# Antibody variants against an AlpA family phage regulatory protein

Target, an AlpA family phage regulatory protein from Betaproteobacteria: MTDSKAPAVASASVSQQSSRAPVVNTFQSARPKAAASLLGVGVSTFWRWAKEREDFPKARKLSSSCTVFDVQELMAWRDAQAKQ

Starting antibody Fv (each chain numbered sequentially, with H: for heavy, L: for light and no prefix for target residues): VH: QVQLVESGGGVVRPGRSLRLSCAASGFTVSDATMNWVRQAPGKGLEWVAYILPGENVKYYRDSVKGRFTISRDDSKNTLYLQMNSLRTEDTAVYYCARDSGIISISSPYMFGLYVWGLGTTVTVSS VL: DIVMTQSPLSLSVTPGEPASISCRSSQSVVDDDGDIQLDWYLQKPGHSPQLLIYLGSNRYSGVPDRFSGSGSGTEYTLKISRVEAEDVGVYYCMQDYHNPSTFGQGTKLEIK

The predicted pose of the binder on its target:
């Protein structure tokens, strides 16, 4: 694992799964600027990580003209970096 | 249902301070990217500042940096603009506007400044 | 700062006729995923601005389909296929890719 260059990340929304009902994943997403803010970095650092780090969460298309990132995946990636 | 209401405008002399408020209803301010946009009399729109969700990363146009502070109070669901060292060129109608930040799966995906307040007027004159 | 240049700055249109407004950015407003970070707003006389088009070409909810946005790189166009009386106002493009966010200077549309 490479060193994290980001400052500490403020709390973010995390989806919850219910074990008692059919699983309905709560999906929260953010466009790149907001996604970068959730990780505590600038958008240029965010894009560099998205390009260069094989384990970085993948962008998701809502349409051909609109790309977002899954908030739960961003937070999980961040947490995995802190343990390395 | 979703509504933004600005307040706190007024007439002040140069060098004084004002604090603008933007009370939000129908959504959680801390999940949104919140903006201040101003419009001088007879002029076009000018972006002033925004605050992003998460670490509350903030950005300002250069002409207000160091004088204005954008902030929010999550317990009151309210966005603020603290304006210090006011100048005559700060005279404008100030709008707060919502952009999406964190988007829930159960909401229509909306992007851009899709909710605007009615504005509050700031006049800075000698 | 990214300069957004609109043309024309004023436009007088016969009802029922098309209108076209261009917006040129001083740098690309397309991100690494190919998403266009350019929006269009209308400010009707006496009102707050309202969103028309986001991310280059997507109509905001309730915006009539006579409005369309297109473009790439540094050149963008808002088209109104048949102008109606309610379309009067000032149109602004805005980029939200580079900090600071910047608006074009506005295009005033009037009915001839």

All structures and binding outcomes here come from computation, and none has been measured.

## 1. H:E55G

In the starting design, our first baseline, H:E55 in CDR-H2 rests against G40. What happens when glycine takes its place?

Result: Predicted binding is unchanged, and the baseline stays. The glycine makes no lasting contact. As the antibody shifts, H:P53 loses its hydrogen bond to S37, while H:Y50 gains one and H:G101 bonds to the backbone of R31. These trades may cancel out.

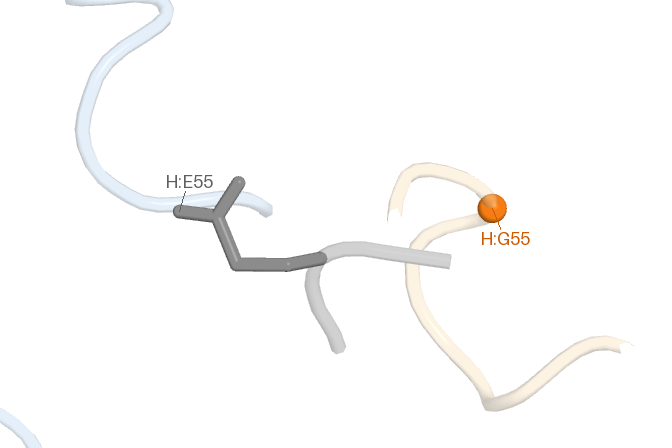
H:E55G, with the old binder laid onto the new pose and no target residue near enough to draw; close-ups show old side chains in gray, new ones in orange and target residues in blue. These views use one predicted model apiece and draw its polar contacts as dashes; only those that persist from model to model count as bonds in the text.

## 2. H:P53Q/L:Y97D

H:P53 in CDR-H2 touches A34 and hydrogen-bonds to S37 through its backbone, while L:Y97 in CDR-L3 only grazes K33. Does replacing both rings matter?

Result: Computed binding holds level, and neither change is kept. The glutamine finds no steady partner, and the aspartate just brushes V43. H:Y50 again picks up S37, so neither ring seems essential in this baseline.

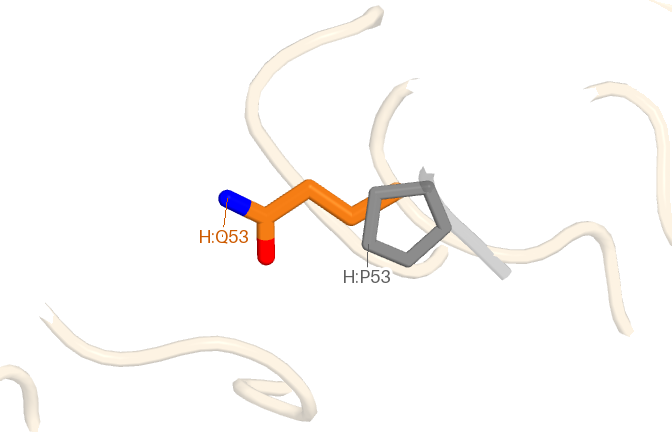
H:P53Q, with the old binder laid onto the new pose and no target residue within drawing range.

## 3. H:I102G

H:I102 in CDR-H3 lies against Q28 and L38. What follows from removing this hydrophobic side chain?

Result: The mutant matches the baseline in silico and is set aside. Glycine only skims F27, Q28 and S29. In the shifted pose, however, H:L52 reaches L38 and the H:D31 backbone bonds to Q28, which may compensate.

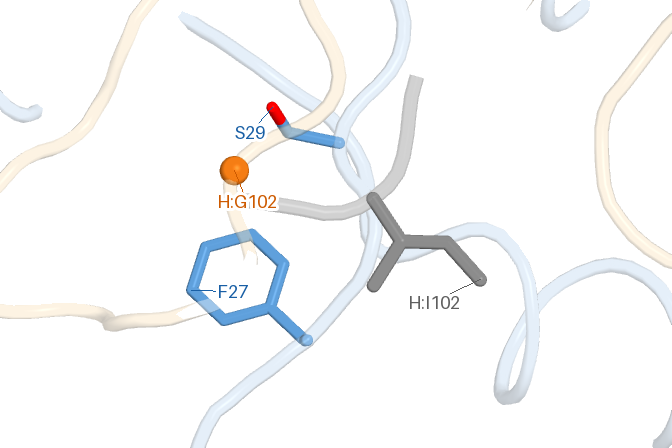
H:I102G beside target F27 and S29, with the old binder laid onto the new pose.

## 4. H:G54A/H:G101P

H:G54 in CDR-H2 sits loosely by S37 and L38, and H:G101 in CDR-H3 by S29, A30, R31 and A34. How do less flexible residues fare here?

Result: Predicted binding is about the same, so the baseline stands. Alanine lightly touches Q28, L38 and V71, while proline meets A34 and forms a backbone hydrogen bond with R31. Glycine makes that bond in other mutants, so proline may add little.

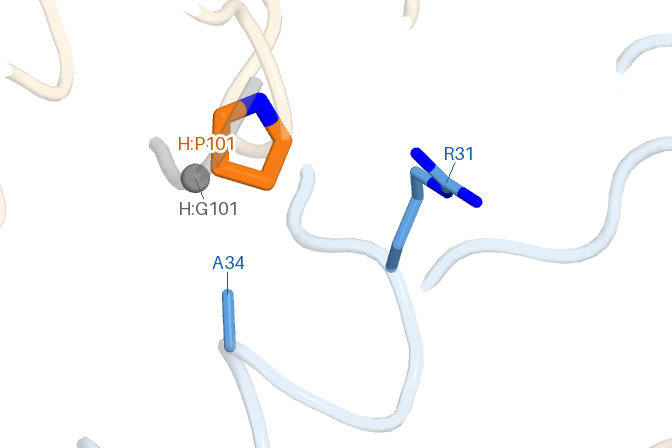
H:G101P with target R31 and A34.

## 5. H:L52S/L:D96L

H:L52 in CDR-H2 leans on K33 and S37. L:D96 in CDR-L3 holds K33 through a salt bridge and a backbone hydrogen bond. What if the first turns polar and the second nonpolar?

Result: Computed binding goes down, and both changes are dropped. The modelled complex is too uncertain to show new contacts. Losing the charge partner of K33 is a plausible cause, but the two changes cannot be separated.

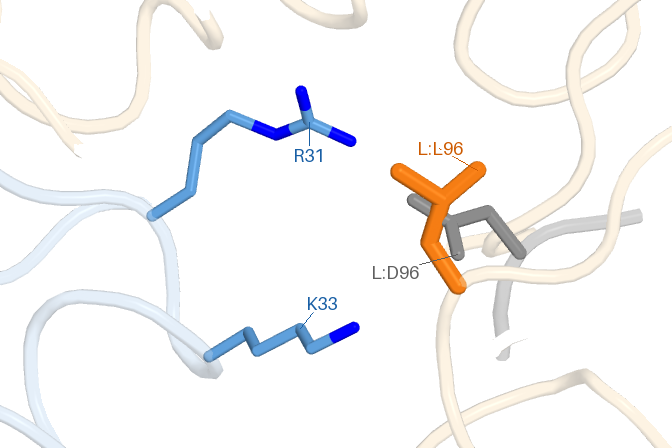
L:D96L with target R31 and K33.

## 6. L:D96W

Now L:D96, the salt-bridge partner of K33, changes alone. How does a large aromatic ring compare with the carboxylate?

Result: The mutant underperforms in silico, and the aspartate stays. Again no reliable pose emerges, but this time the loss belongs to one position. Lost charge pairing is a likely reason, and bulk may contribute.

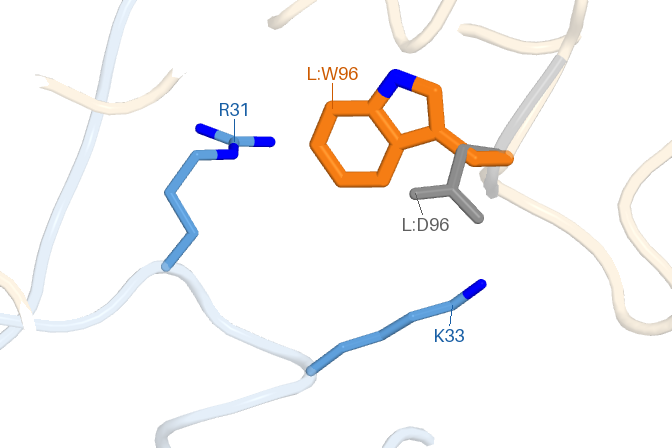
L:D96W near target R31 and K33, with the mutant laid onto the earlier design's pose.

## 7. L:D33M

L:D33 in CDR-L1 sits against W47 and T67, and its backbone hydrogen-bonds to K61. What does methionine do in place of this aspartate?

Result: Predicted binding is far stronger, and this mutant becomes the baseline. Methionine nestles among W47, A59, K61 and T67. A flexible nonpolar chain probably suits this patch better than a carboxylate, which is costly to strip of water. The heavy-chain contacts also rearrange, but much as they do in mutant 1, so they are unlikely to explain the gain.

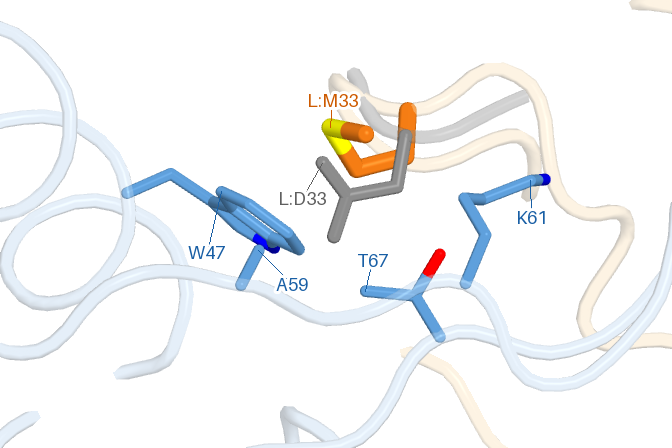
L:D33M with target W47, A59, K61 and T67.

## 8. H:G101L

In the new baseline, H:G101 pairs backbone to backbone with R31. What does adding a leucine side chain do?

Result: Predicted binding is essentially unchanged, and glycine remains. Leucine preserves the bond and touches R31, K33 and A34, while L:Y97 reaches W47 and L:H98 reaches V43. The contacts do not explain why this extra packing brings no benefit.

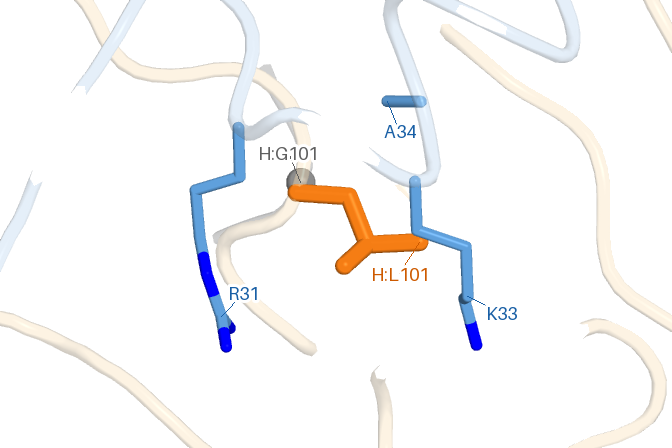
H:G101L with target R31, K33 and A34, the old binder laid onto the new pose.

## 9. L:M33W

L:M33 touches W47, A59, K61 and T67. How does this patch respond to a much larger hydrophobic residue?

Result: Predicted binding is reduced, so methionine stays. Tryptophan contacts P32, F46, W47, T67 and F69, with a backbone hydrogen bond to K61. Next door, though, L:D31 loses W47 and L:D32 loses its salt bridge to K51. The ring seems to fit only at its neighbours' expense.

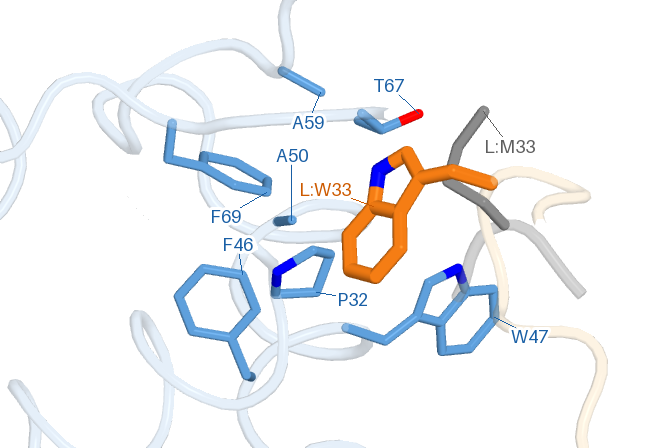
L:M33W among target residues including P32, F46, W47, T67 and F69.

## 10. L:Y97V/L:N99W

In CDR-L3, L:Y97 now rests on V43, while L:N99 lies against K33 and hydrogen-bonds to both K33 and S37. What comes of shrinking one and enlarging the other?

Result: Computed binding goes down sharply, and the pair is discarded. The antibody cannot be placed with confidence. Tryptophan may disrupt the asparagine's hydrogen bonds, although the valine could share the blame.

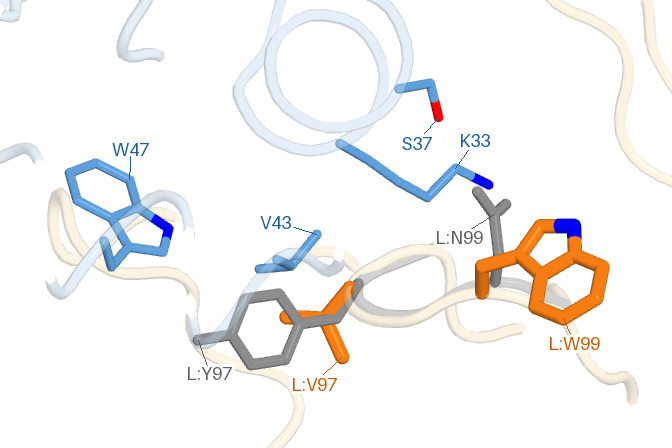
L:Y97V/L:N99W near target K33, S37, V43 and W47, with the mutant laid onto the earlier design's pose.

## 11. H:I103L/L:N58R

H:I103 in CDR-H3 packs against the strand residue S29 and pairs with its backbone. L:N58 in CDR-L2 hydrogen-bonds to S65. What do leucine and a long, positive arginine bring?

Result: Predicted binding is weaker, and the baseline holds. Leucine retains the backbone bond but loses the packing, and H:I102 slips off V71. Arginine bonds to both S64 and S65. Isoleucine's branching may suit strand pairing better, or positive charge may be unwelcome near this basic surface; the pair leaves that open.

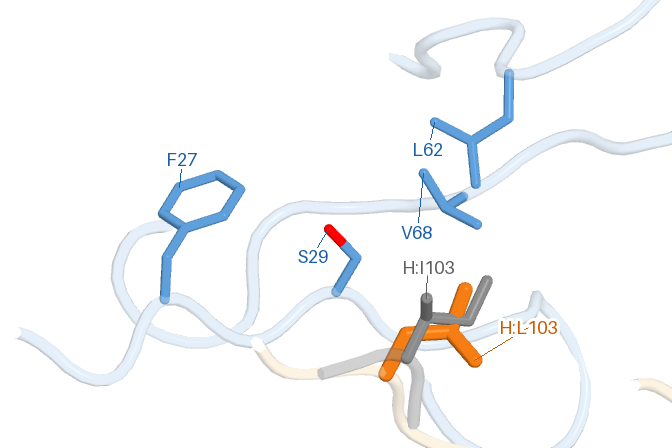
H:I103L with target F27, S29, L62 and V68.

## 12. L:N99Y

L:N99 hydrogen-bonds to K33 and S37. What happens with tyrosine, which also has a hydrogen-bonding group?

Result: This mutant underperforms the baseline in silico and is not kept. Tyrosine makes only glancing contact with K33, and both bonds vanish. The short amide probably places its polar atoms where a long aromatic residue cannot, a reading that also fits mutant 10.

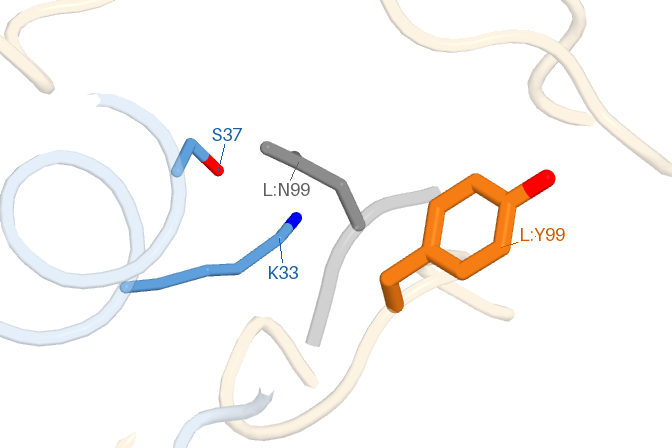
L:N99Y with target K33 and S37.

## 13. L:M33V

Return to L:M33, set among W47, A59, K61 and T67. How does a smaller hydrophobic residue compare?

Result: Computed binding stays about level, and methionine is retained. Valine keeps W47 and T67 without reaching A59 or K61. Taken with aspartate and tryptophan, this suggests that nonpolar character and moderate size matter more than reach.

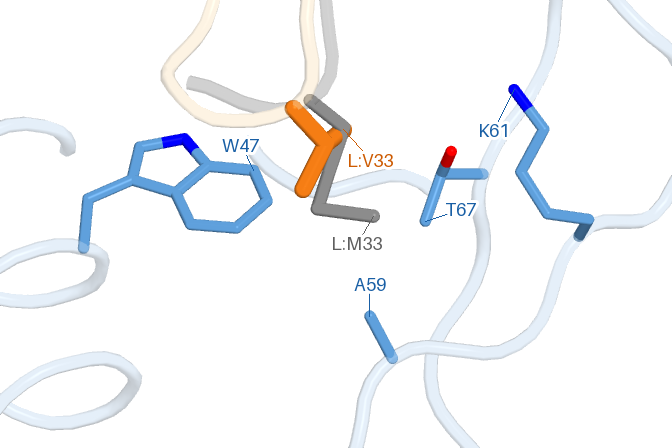
L:M33V with target W47, A59, K61 and T67.

## 14. L:H98D

L:H98 in CDR-L3 is in faint contact with K33, V43 and S44. What does a negative charge do here?

Result: Predicted binding is improved, and L:H98D joins L:D33M in the baseline. The aspartate settles against V43 as the pose shifts. It forms no salt bridge, so the contacts offer only a partial explanation; longer-range attraction to K33 may help.

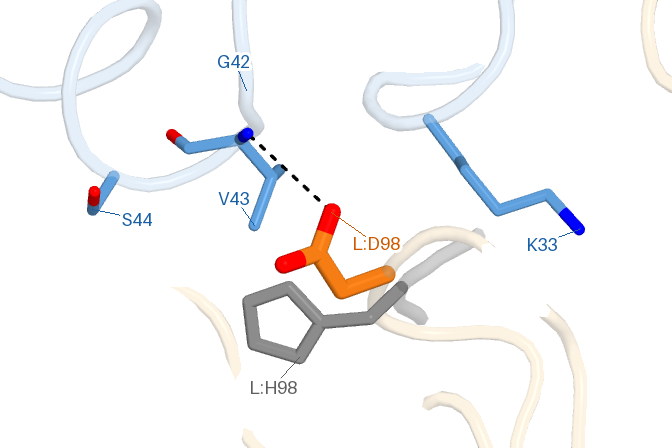
L:H98D with target K33, G42, V43 and S44.

## 15. H:G54V/L:D32P

H:G54 has no stable target contact in this baseline, while L:D32 in CDR-L1 touches W47 and forms a salt bridge with K51. What is the net effect of valine and proline?

Result: Computed binding goes up, and both changes enter the baseline. Valine packs against L38 and V71, while proline keeps W47 and gives up the salt bridge. Valine may cover hydrophobic surface that alanine only brushes in mutant 4, and proline may stiffen its loop. Neither is tested alone, so the credit cannot be assigned.

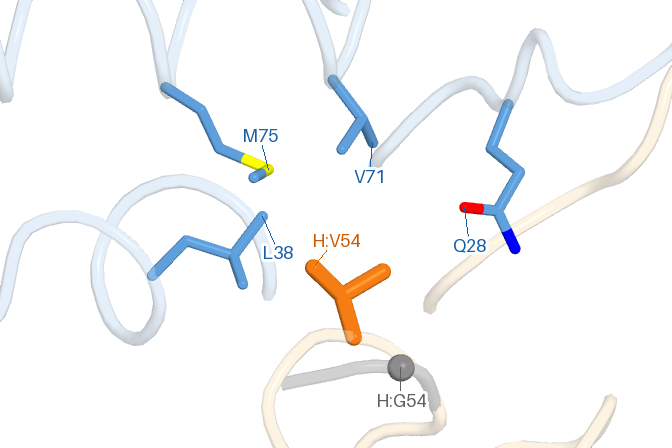
H:G54V with target Q28, L38, V71 and M75.

## 16. L:P32F/L:D96W

L:P32 rests on W47, and L:D96 now forms salt bridges with both R31 and K33. How do aromatic residues perform at these positions?

Result: Predicted binding is reduced, and neither change is adopted. Phenylalanine touches W47 and K51, while tryptophan lies against R31 and K33 without pairing their charges. The lost salt bridges are the likelier cause, given mutant 6, though phenylalanine may also play a part.

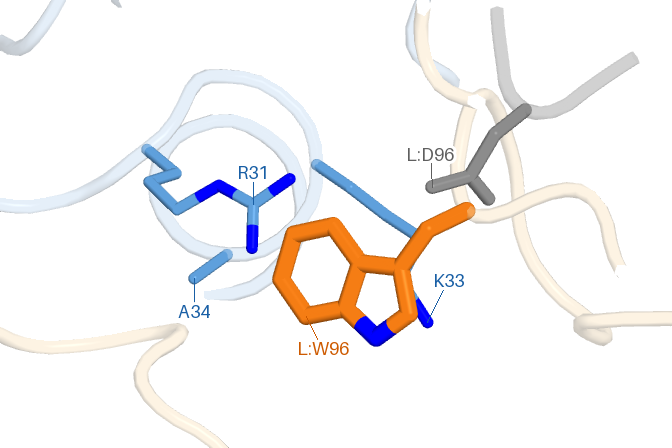
L:D96W with target R31, K33 and A34.

## What this target wants from a binder

The best design overall is mutant 15, which carries H:G54V/L:D32P/L:D33M/L:H98D. Its modelled interface is confident, and its predicted binding is far stronger than that of the starting design.

Its sequence: VH: QVQLVESGGGVVRPGRSLRLSCAASGFTVSDATMNWVRQAPGKGLEWVAYILPVENVKYYRDSVKGRFTISRDDSKNTLYLQMNSLRTEDTAVYYCARDSGIISISSPYMFGLYVWGLGTTVTVSS VL: DIVMTQSPLSLSVTPGEPASISCRSSQSVVDPMGDIQLDWYLQKPGHSPQLLIYLGSNRYSGVPDRFSGSGSGTEYTLKISRVEAEDVGVYYCMQDYDNPSTFGQGTKLEIK

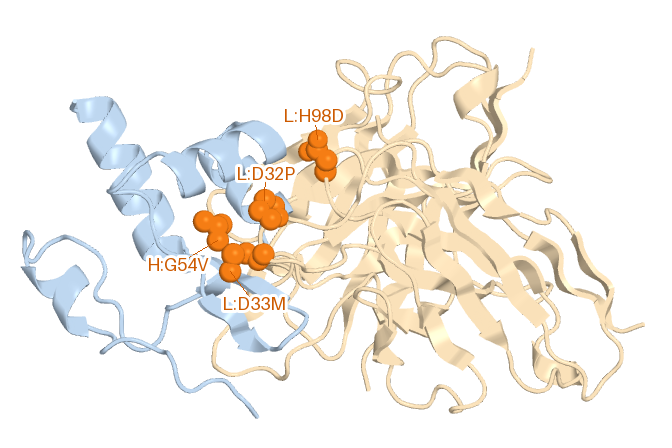
The whole final complex, with the target in pale blue, the binder in pale orange and side chains that differ from the start as orange spheres.

The predictions most clearly favor a moderately sized nonpolar residue against W47 and T67. L:M33 fills that role and valine does about as well, whereas aspartate and tryptophan do worse. They also favor H:V54, against L38 and V71, together with L:P32, against W47.

Around the target's basic residues, they favor short acidic or polar side chains: L:D96 pairing with R31 and K33, L:N99 bonding to K33 and S37, and L:D98 nearby against V43. L:D35 also pairs with K61 in the model, though it is never varied. CDR-H3 contributes backbone hydrogen bonds, from H:G101 to R31 and from H:I103 to S29, which survive the substitutions tried at those positions.

The changes to avoid, by these predictions, are aromatic bulk in place of L:M33 or L:N99 and a hydrophobic replacement for L:D96. Matching each patch in size and polarity appears to count for more than adding contacts.